Scientist: A tryptophan on one of the target's helices stands out, with several binder side chains gathered around it. The target is an SseB N-terminal domain-containing protein from Tumebacillus.

Target sequence: MATLTQEQIDTMRKVWEEHLPALGTAGEPFYTLMKFEGEQNAGEIFAYPGIELPFGRQGMVIPLFPTVEIAQECESAIRISNPEWRVVGVSETFLGAVLNLVTFQEIKLVIGTSPTKSIVCDTEKVPELVEKIREHGFSEELLAVAAADSEQ

Starting minibinder, 94 residues: SISFPGARSASIRLTRPDEESMIKMMQAVAGVAEGDEDALKKLLAFAGDNEKKQKVAKKIVEKYKKEADGNIDKLTILFIEVYFFLQFEVVYFN

Computed backbone of the complex, before any changes:
């Protein structure tokens, strides 16, 4: 097995250090909420126990927002009591990392459309939803593309 | 639909590793992209005895390994996704 060169290691380290979204990062197309300490991304993704699972268990959900306007509305609602949470755009690479988390059975992905409304996603269909939003812009009927069977 | 919780929340924390552990995982990921079976064993050791974590880590690797072979940018993406998955922590707020 070839050992990585120091140049390759440095490249990977730099990209790892920068993979956390900064404030003002545009969505591709999604946004989420992350914890900030001033202008520094603290490396925490907002989540909540928003899904009821069999046998009285609660499943953790990560909300993604399809537009910056929806994300900002949700941010405003949450920041009343939790001022550290801020809207950031989710890059293509960061979305891939998030999708891997939701493959773990205790974590689900939801697409939020308001502070009180969201749709549970089928993770495998999210890339198709991304392409539809990129092509057409977001509309609520597009959510059917990625809706989980439990939303039927 | 699902409503946001009021006062109760949690987070997924992306734990930052020490430098040595990060480099070891980078090396393991590079080896897996080249088809090295020993490197795969080393990578899966980061999941300990957790068979569900091991299965998911294998799935992530298989998704990207052909693209990552010989391509540092794709290798970096694979590393980030595998590292993030293996090192996350759920933090509950009361």
């Amino acid at each position: 097995m070839a050992t990585l060169t120091q140049e390759q290691i440095d490249t990977m380290r730099k990209v790892w250090e920068e993979h956390l979204p900064a404030l003002g990062t545009a969505g591709e197309p999604f946004y989420t909420l992350m914890k900030f300490e001033g202008e520094q991304n603290a490396g925490e993704i907002f989540a909540y126990p928003g899904i009821e699972l069999p046998f009285g268990r609660q499943g953790m959900v990560i909300p993604l927002f399809p537009t910056v306007e929806i994300a900002q509305e949700c941010e405003s609602a949450i920041r009343i009591s939790n001022p550290e949470w801020r809207v950031v755009g989710v890059s293509e690479t960061f979305l891939g990392a998030v999708l891997n988390l939701v493959t773990f059975q205790e974590i689900k992905l939801v697409i939020g459309t308001s502070p009180t409304k969201s749709i549970v996603c089928d993770t495998e269909k999210v890339p198709e939803l991304v392409e539809k939003i990129r092509e057409h812009g977001f509309s609520e009927e597009l959510l059917a593309v990625a809706a989980a069977d439990s939303e039927q | 639909s699902i409503s946001f919780p009021g006062a109760r929340s949690a987070s997924i924390r992306l734990t930052r590793p020490d430098e040595e552990s990060m480099i070891k995982m980078m090396q393991a990921v590079a080896g897996v992209a080249e088809g090295d079976e020993d490197a795969l064993k080393k990578l899966l050791a980061f999941a300990g005895d957790n068979e569900k974590k091991q299965k998911v880590a294998k799935k992530i690797v298989e998704k990207y390994k052909k693209e990552a072979d010989g391509n540092i940018d794709k290798l970096t993406i694979l590393f980030i996704e595998v590292y993030f998955f293996l090192q996350f922590e759920v933090v509950y707020f009361n």

How do they meet?

Colleague: Binder helices 1 and 4 surround the target's Met12 and that tryptophan, Trp16. Binder strand 1 pairs with the target's backbone at Gly43, Ile45 and Ala47. All structures and outcomes here are computed predictions, with no binding measurements behind them.

Scientist: Call the best binder so far the parent. What does I60V/F79L/F88R do to it?

Colleague: That mutant is predicted to bind worse. Leu79 loses the phenylalanine's contacts with target Met12 and Trp16, Val60 scarcely reaches target Asn100, and Arg88 keeps target Leu101 but loses Phe104. Reduced packing probably costs it, though no substitution can be singled out.

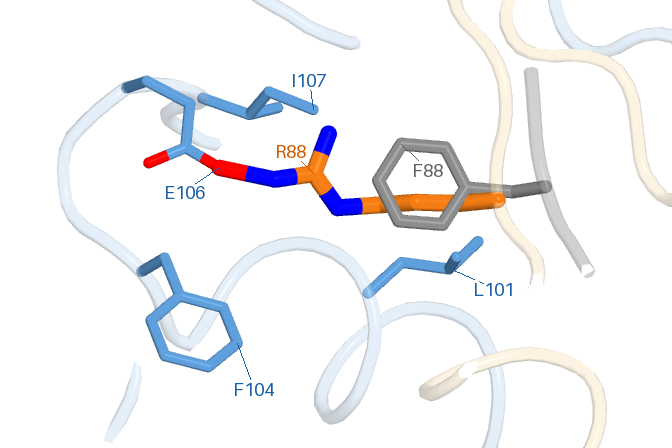
F88R near target Leu101, Phe104, Glu106 and Ile107, with the old side chain gray, the new one orange and target residues blue. Each close-up shows one of several predicted models, with close polar atoms joined by dashes; the text goes by what most predictions agree on, which may be fewer bonds.

Scientist: What about E19R/K53P?

Colleague: Predicted affinity is lower. Binder Glu19 forms a salt bridge with target Arg13, whereas arginine puts two positive charges together. Pro53 gives up the lysine's contact with target Phe104, and proline may also strain helix 3.

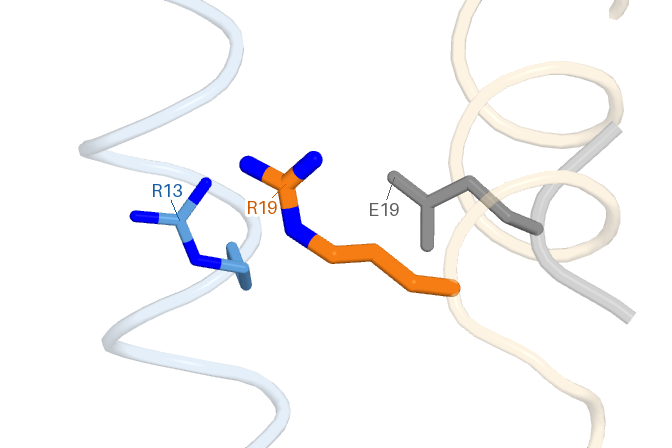
E19R beside target Arg13.

Scientist: And K52R/T76N?

Colleague: The score is essentially level, so the parent stays. Arg52 still rests against target Phe104 and adds a hydrogen bond to its backbone. Asn76 keeps target Val15 but loses Met12. The gain and loss may cancel, or both may matter little.

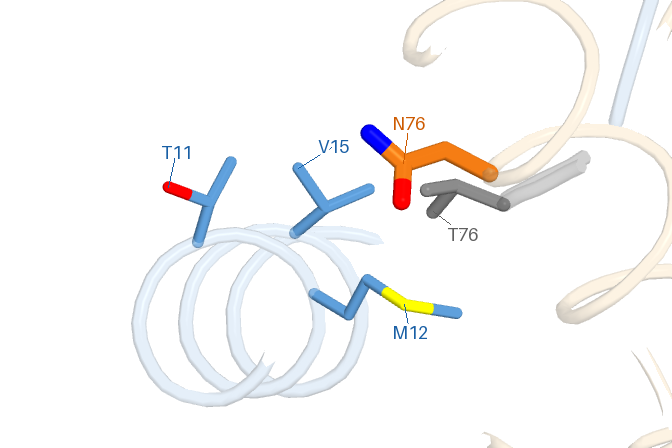
T76N with target Thr11, Met12 and Val15.

Scientist: How does I2N/L75A fare?

Colleague: It is inferior by the score. Asn2 trades packing against target Tyr48 and Ile51 for hydrogen bonds to Gly50 and Ser118. Ala75 falls short of target Met12, which leucine touches. The new bonds apparently do not offset the losses.

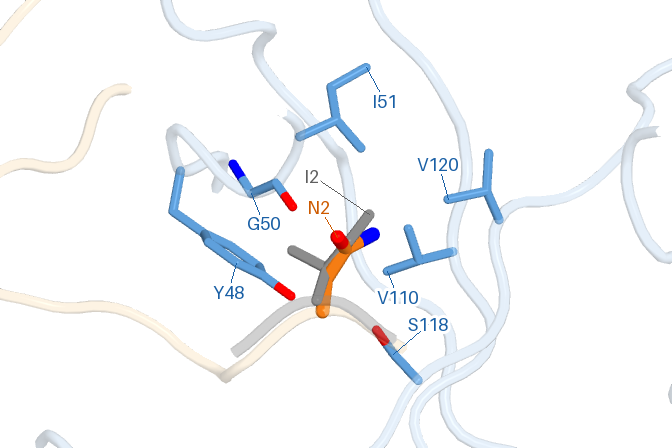
I2N near target Tyr48, Gly50, Ile51 and Ser118.

Scientist: What happens with I12Y/D36R/K52H?

Colleague: The combination is predicted to be harmful. Tyr12 keeps the strand pairing and extends from target Ile62 to Ala47, Leu101 and Ile107. Arg36 swaps contact with target Met1 for a hydrogen bond to Thr3, and His52 stays against target Phe104. The contacts offer no clear explanation, although tyrosine's hydroxyl may sit poorly among nonpolar residues.

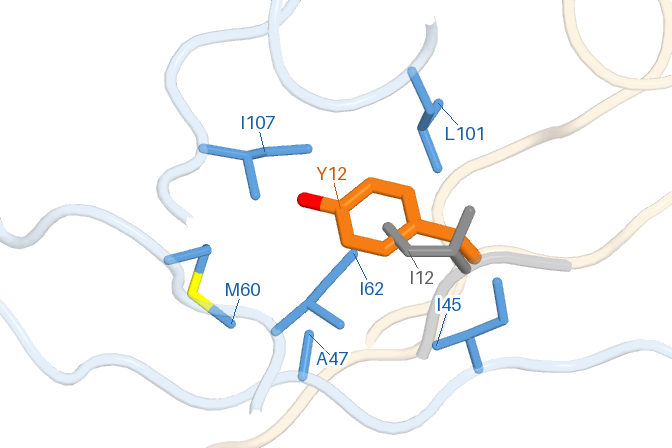
I12Y among target Ala47, Ile62, Leu101 and Ile107.

Scientist: And F88M alone?

Colleague: It is predicted to bind worse. Binder Phe88 touches both Leu101 and Phe104 on the target, while methionine, like arginine earlier, retains only Leu101. Since methionine is also hydrophobic, this suggests that the ring's shape and reach matter.

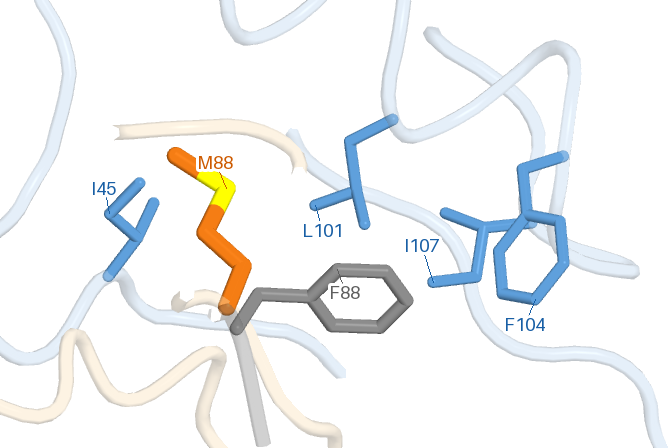
F88M with target Ile45, Leu101, Phe104 and Ile107.

Scientist: What of S3D/A10Y/T76W?

Colleague: By the score, that mutant is inferior. Tyr10 keeps its backbone bond to target Ala47 and adds contact with Pro49, but Trp76, despite its size, loses target Met12. Asp3, like the serine, only grazes the target. Asn76 loses Met12 in a mutant with no overall penalty, so the cause is uncertain.

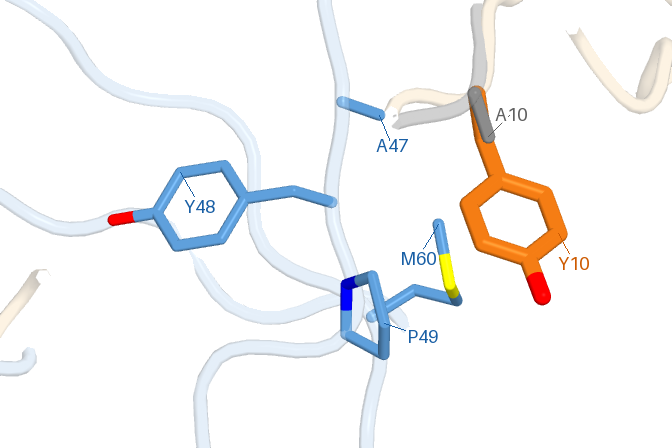
A10Y beside target Ala47, Tyr48, Pro49 and Met60.

Scientist: How about R13T/K52L?

Colleague: Predicted affinity falls. Binder Thr13 still touches target Glu44 but cannot form the arginine's salt bridge. Leu52 keeps the contact with target Phe104. The missing charge pair is a plausible cause, though both substitutions remove a positive charge.

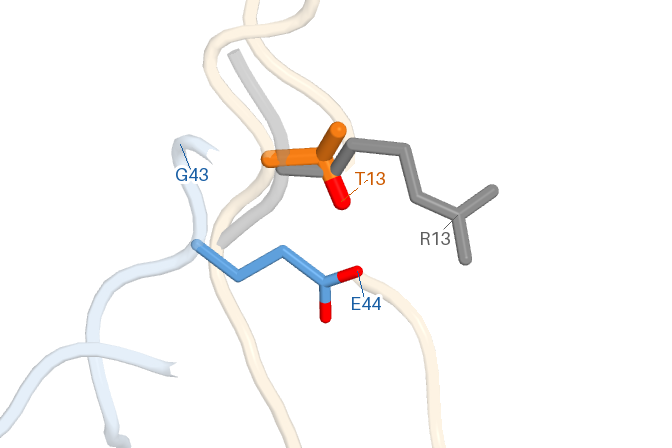
R13T next to target Gly43 and Glu44.

Scientist: What does I23M/I80M/E81D give?

Colleague: It is predicted to bind worse. Met23 keeps contact with target Ile9, but Met80 shifts from target Trp16 and Thr93 to Val15 and His19. The shorter Asp81 loses glutamate's hydrogen bond to target Asn100 and only brushes Gly96 and Ala97. Helix 4 probably fits less closely.

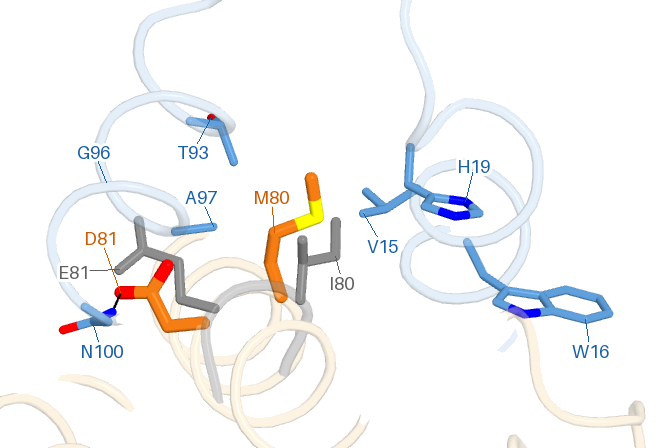
E81D and I80M near target Val15, Trp16, His19, Thr93, Ala97 and Asn100.

Scientist: And S9V/R16Y/I23M?

Colleague: These are predicted to be harmless but no help, so the starting design remains the parent. Val9 leaves target Phe46, and Met23 again touches target Ile9. Tyr16 loses the arginine's packing on target Trp16 and its salt bridge to Glu17, suggesting those contacts are dispensable here.

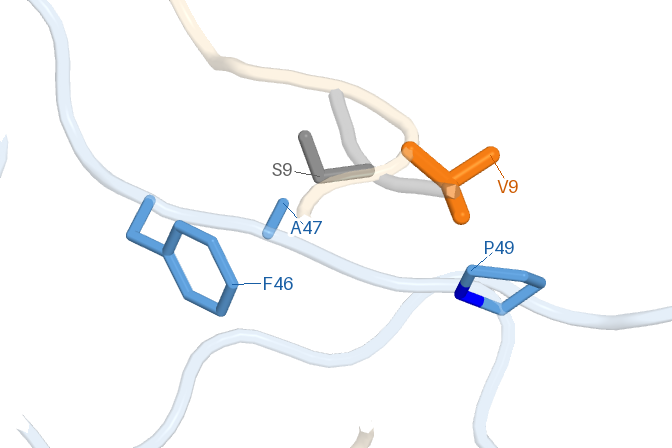
S9V near target Phe46, Ala47 and Pro49.

Scientist: What about S3N/I72L?

Colleague: That mutant is superior by the score and becomes the parent. Leu72 keeps target Gln8 and Met12 and adds Thr11, so its different branching may suit that helix. Asn3 hardly touches the target, but neighboring Ile2 gains contacts with target Pro115, Thr116 and Ser118. Either substitution could be responsible.

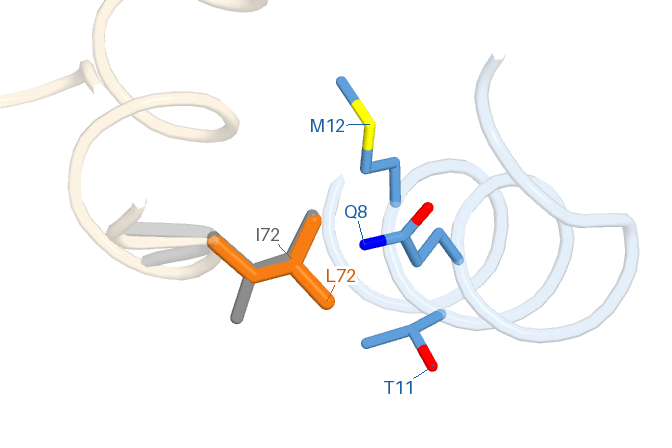
I72L against target Gln8, Thr11 and Met12.

Scientist: How does S11D/M26I compare with that parent?

Colleague: Predicted affinity is far lower. Binder Ser11 hydrogen-bonds to target Glu44, whereas aspartate sets a negative charge beside it. Ile26 keeps methionine's contacts with target Ile9, Met12 and Arg13, while Ile2 loses its recent gains. Repulsion is the likeliest explanation, although S11D is not isolated.

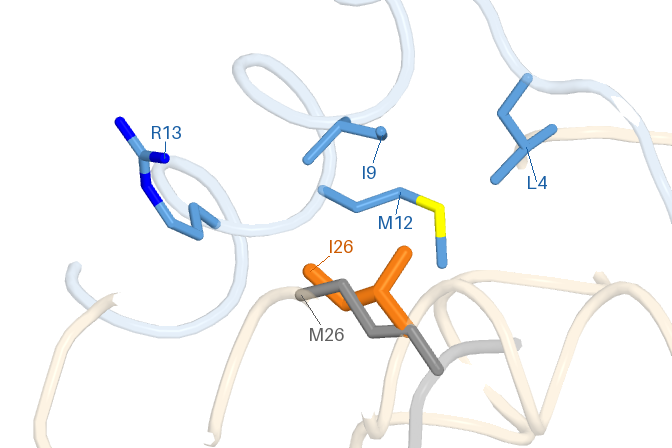
M26I with target Leu4, Ile9, Met12 and Arg13.

Scientist: And E81F by itself?

Colleague: It is predicted to be helpful, and is carried forward. Phe81 gives up the hydrogen bond to target Asn100 but covers Thr93 as well as Gly96 and Ala97. These small residues plausibly offer a flat surface that suits a ring better than either acidic side chain. Binder Lys52 also gains a salt bridge to target Glu106.

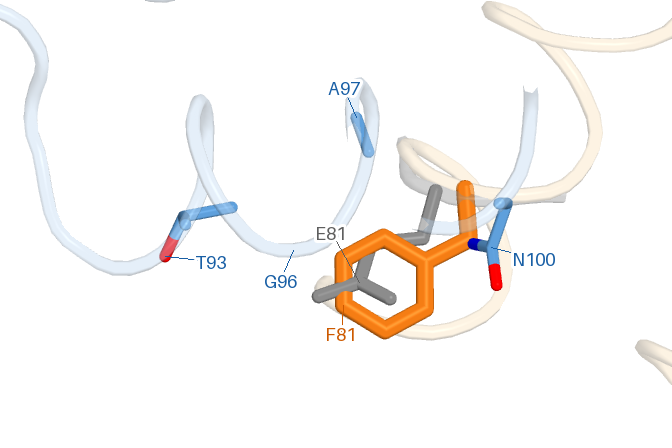
E81F over target Thr93, Gly96, Ala97 and Asn100.

Scientist: What does F84R/V90I do?

Colleague: The mutant is predicted to bind much worse. In the parent, Phe84 sits among target Ile45, Phe94, Ala97, Val98 and Leu101. Arginine turns instead toward target Trp16 and His19, hydrogen-bonding to the latter. Ile90 keeps valine's contact with target Met60, so vacating the hydrophobic pocket is probably the main cost.

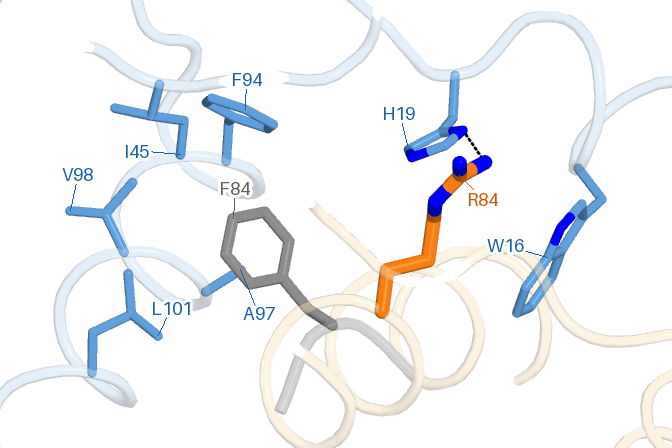
F84R with target Trp16, His19, Ile45, Phe94, Ala97 and Leu101.

Scientist: How about I2A/I23T/F85I?

Colleague: Predicted affinity is higher, making this the new parent. Ala2 keeps target Tyr48, and its backbone hydrogen-bonds to Ser118. Ile85 adds target Asn100 to Leu101 and Phe104, while Thr23 largely withdraws from target Ile9. Credit cannot be divided, and the inferior Asn2 mutant also bonds to Ser118, so that bond guarantees nothing.

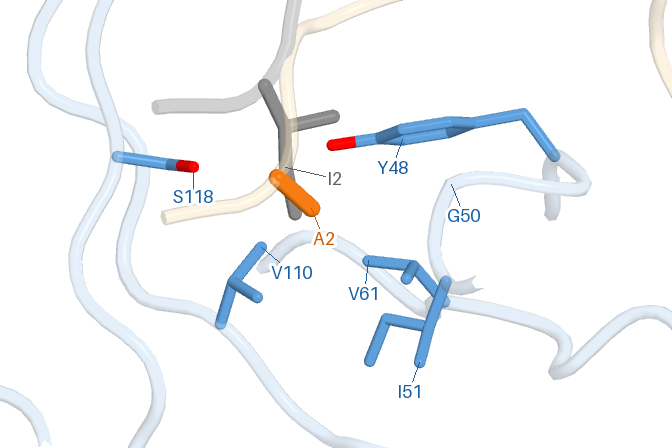
I2A near target Tyr48, Gly50, Ile51 and Ser118.

Scientist: And E34A/V56F?

Colleague: Predicted binding barely moves, and the parent stands. Phe56 adds target Asn100 to valine's contacts with Thr103 and Phe104, while binder Ala34 mostly loses touch with target Ala2. Position 56 seems to tolerate a ring without needing one.

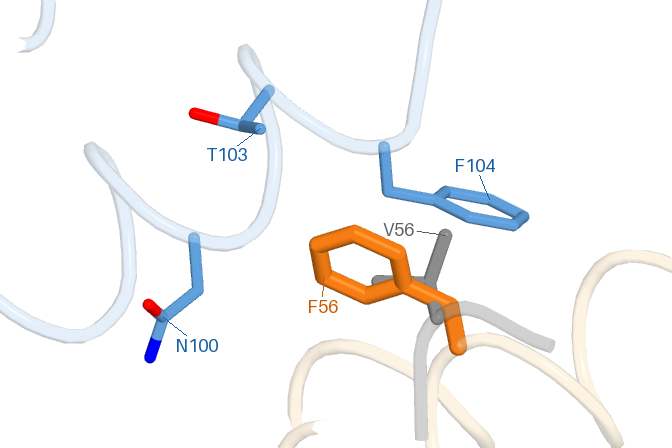
V56F beside target Asn100, Thr103 and Phe104.

Scientist: What about S9L/E19A/I60T?

Colleague: The score is about the same, so these are not kept. Leu9 touches target Phe46 as serine does, Thr60 nearly loses target Asn100, and Ala19 drops the salt bridge to target Arg13. That bridge looks optional, which hints that the earlier E19R/K53P mutant suffers from repulsion or the proline instead.

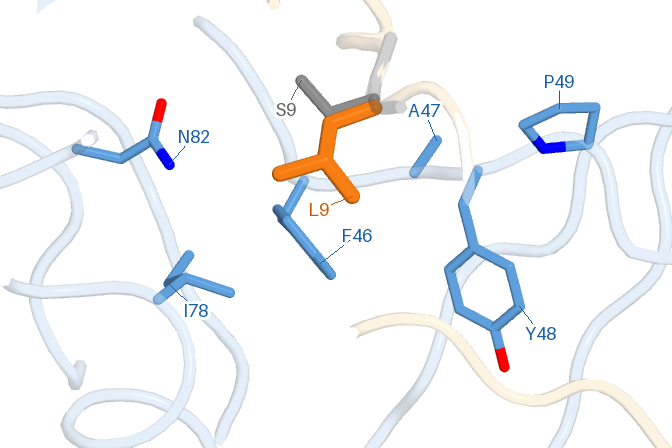
S9L near target Phe46, Tyr48, Ile78 and Asn82.

Scientist: What does F84W do?

Colleague: It is predicted to be neutral, leaving the parent in place. Trp84 keeps target Phe94 and Ala97, reaches Ile45 and Leu101, and hydrogen-bonds to His19. Arginine makes a bond to His19 too, so what seems to count is keeping a ring in the pocket.

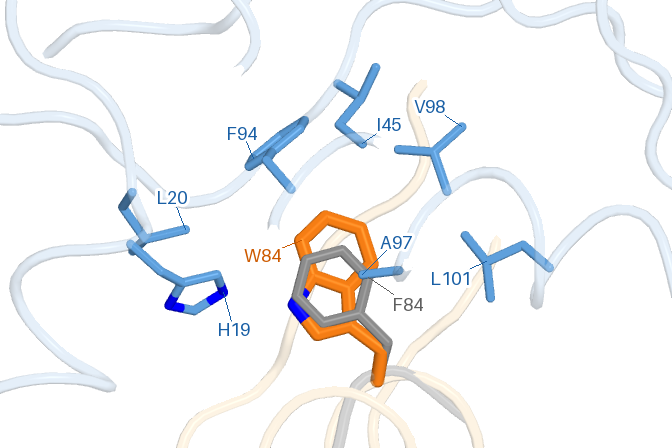
F84W among target His19, Ile45, Phe94, Ala97 and Leu101.

Scientist: Which design is best overall?

Colleague: The one carrying I2A/S3N/I23T/I72L/E81F/F85I. It is predicted to bind far better than the start, and its modelled interface is confident.

Its sequence: SANFPGARSASIRLTRPDEESMTKMMQAVAGVAEGDEDALKKLLAFAGDNEKKQKVAKKIVEKYKKEADGNLDKLTILFIFVYFILQFEVVYFN

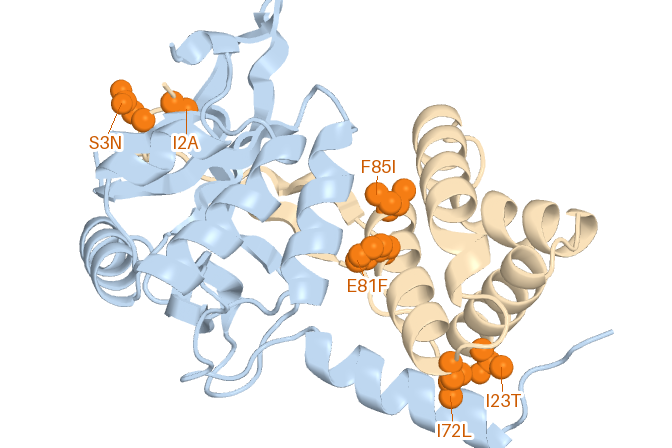
The final complex, with the target pale blue, the binder pale orange and side chains that differ from the start as orange spheres.

Scientist: So what does this target want from a binder?

Colleague: The predictions favor a paired strand supported by hydrophobic packing. Binder positions 10, 12 and 14 supply backbone bonds, with Ser11 and Arg13 complementing target Glu44. Phe4 nestles among target Tyr48, Phe65 and Pro115, though no substitution tests it. The best design covers target Met12 and Trp16 with nonpolar residues at 72, 75, 79 and 80.

The clearest preferences are for aromatic rings: phenylalanine at 81 over target Gly96 and Ala97, phenylalanine or tryptophan at 84 against target Phe94, and phenylalanine at 88 spanning target Leu101 and Phe104. The predictions argue against a charge at 84, flexible replacements at 88 and, more tentatively, like charges beside target Glu44 or Arg13. They give little reason to trade close nonpolar packing for an extra hydrogen bond.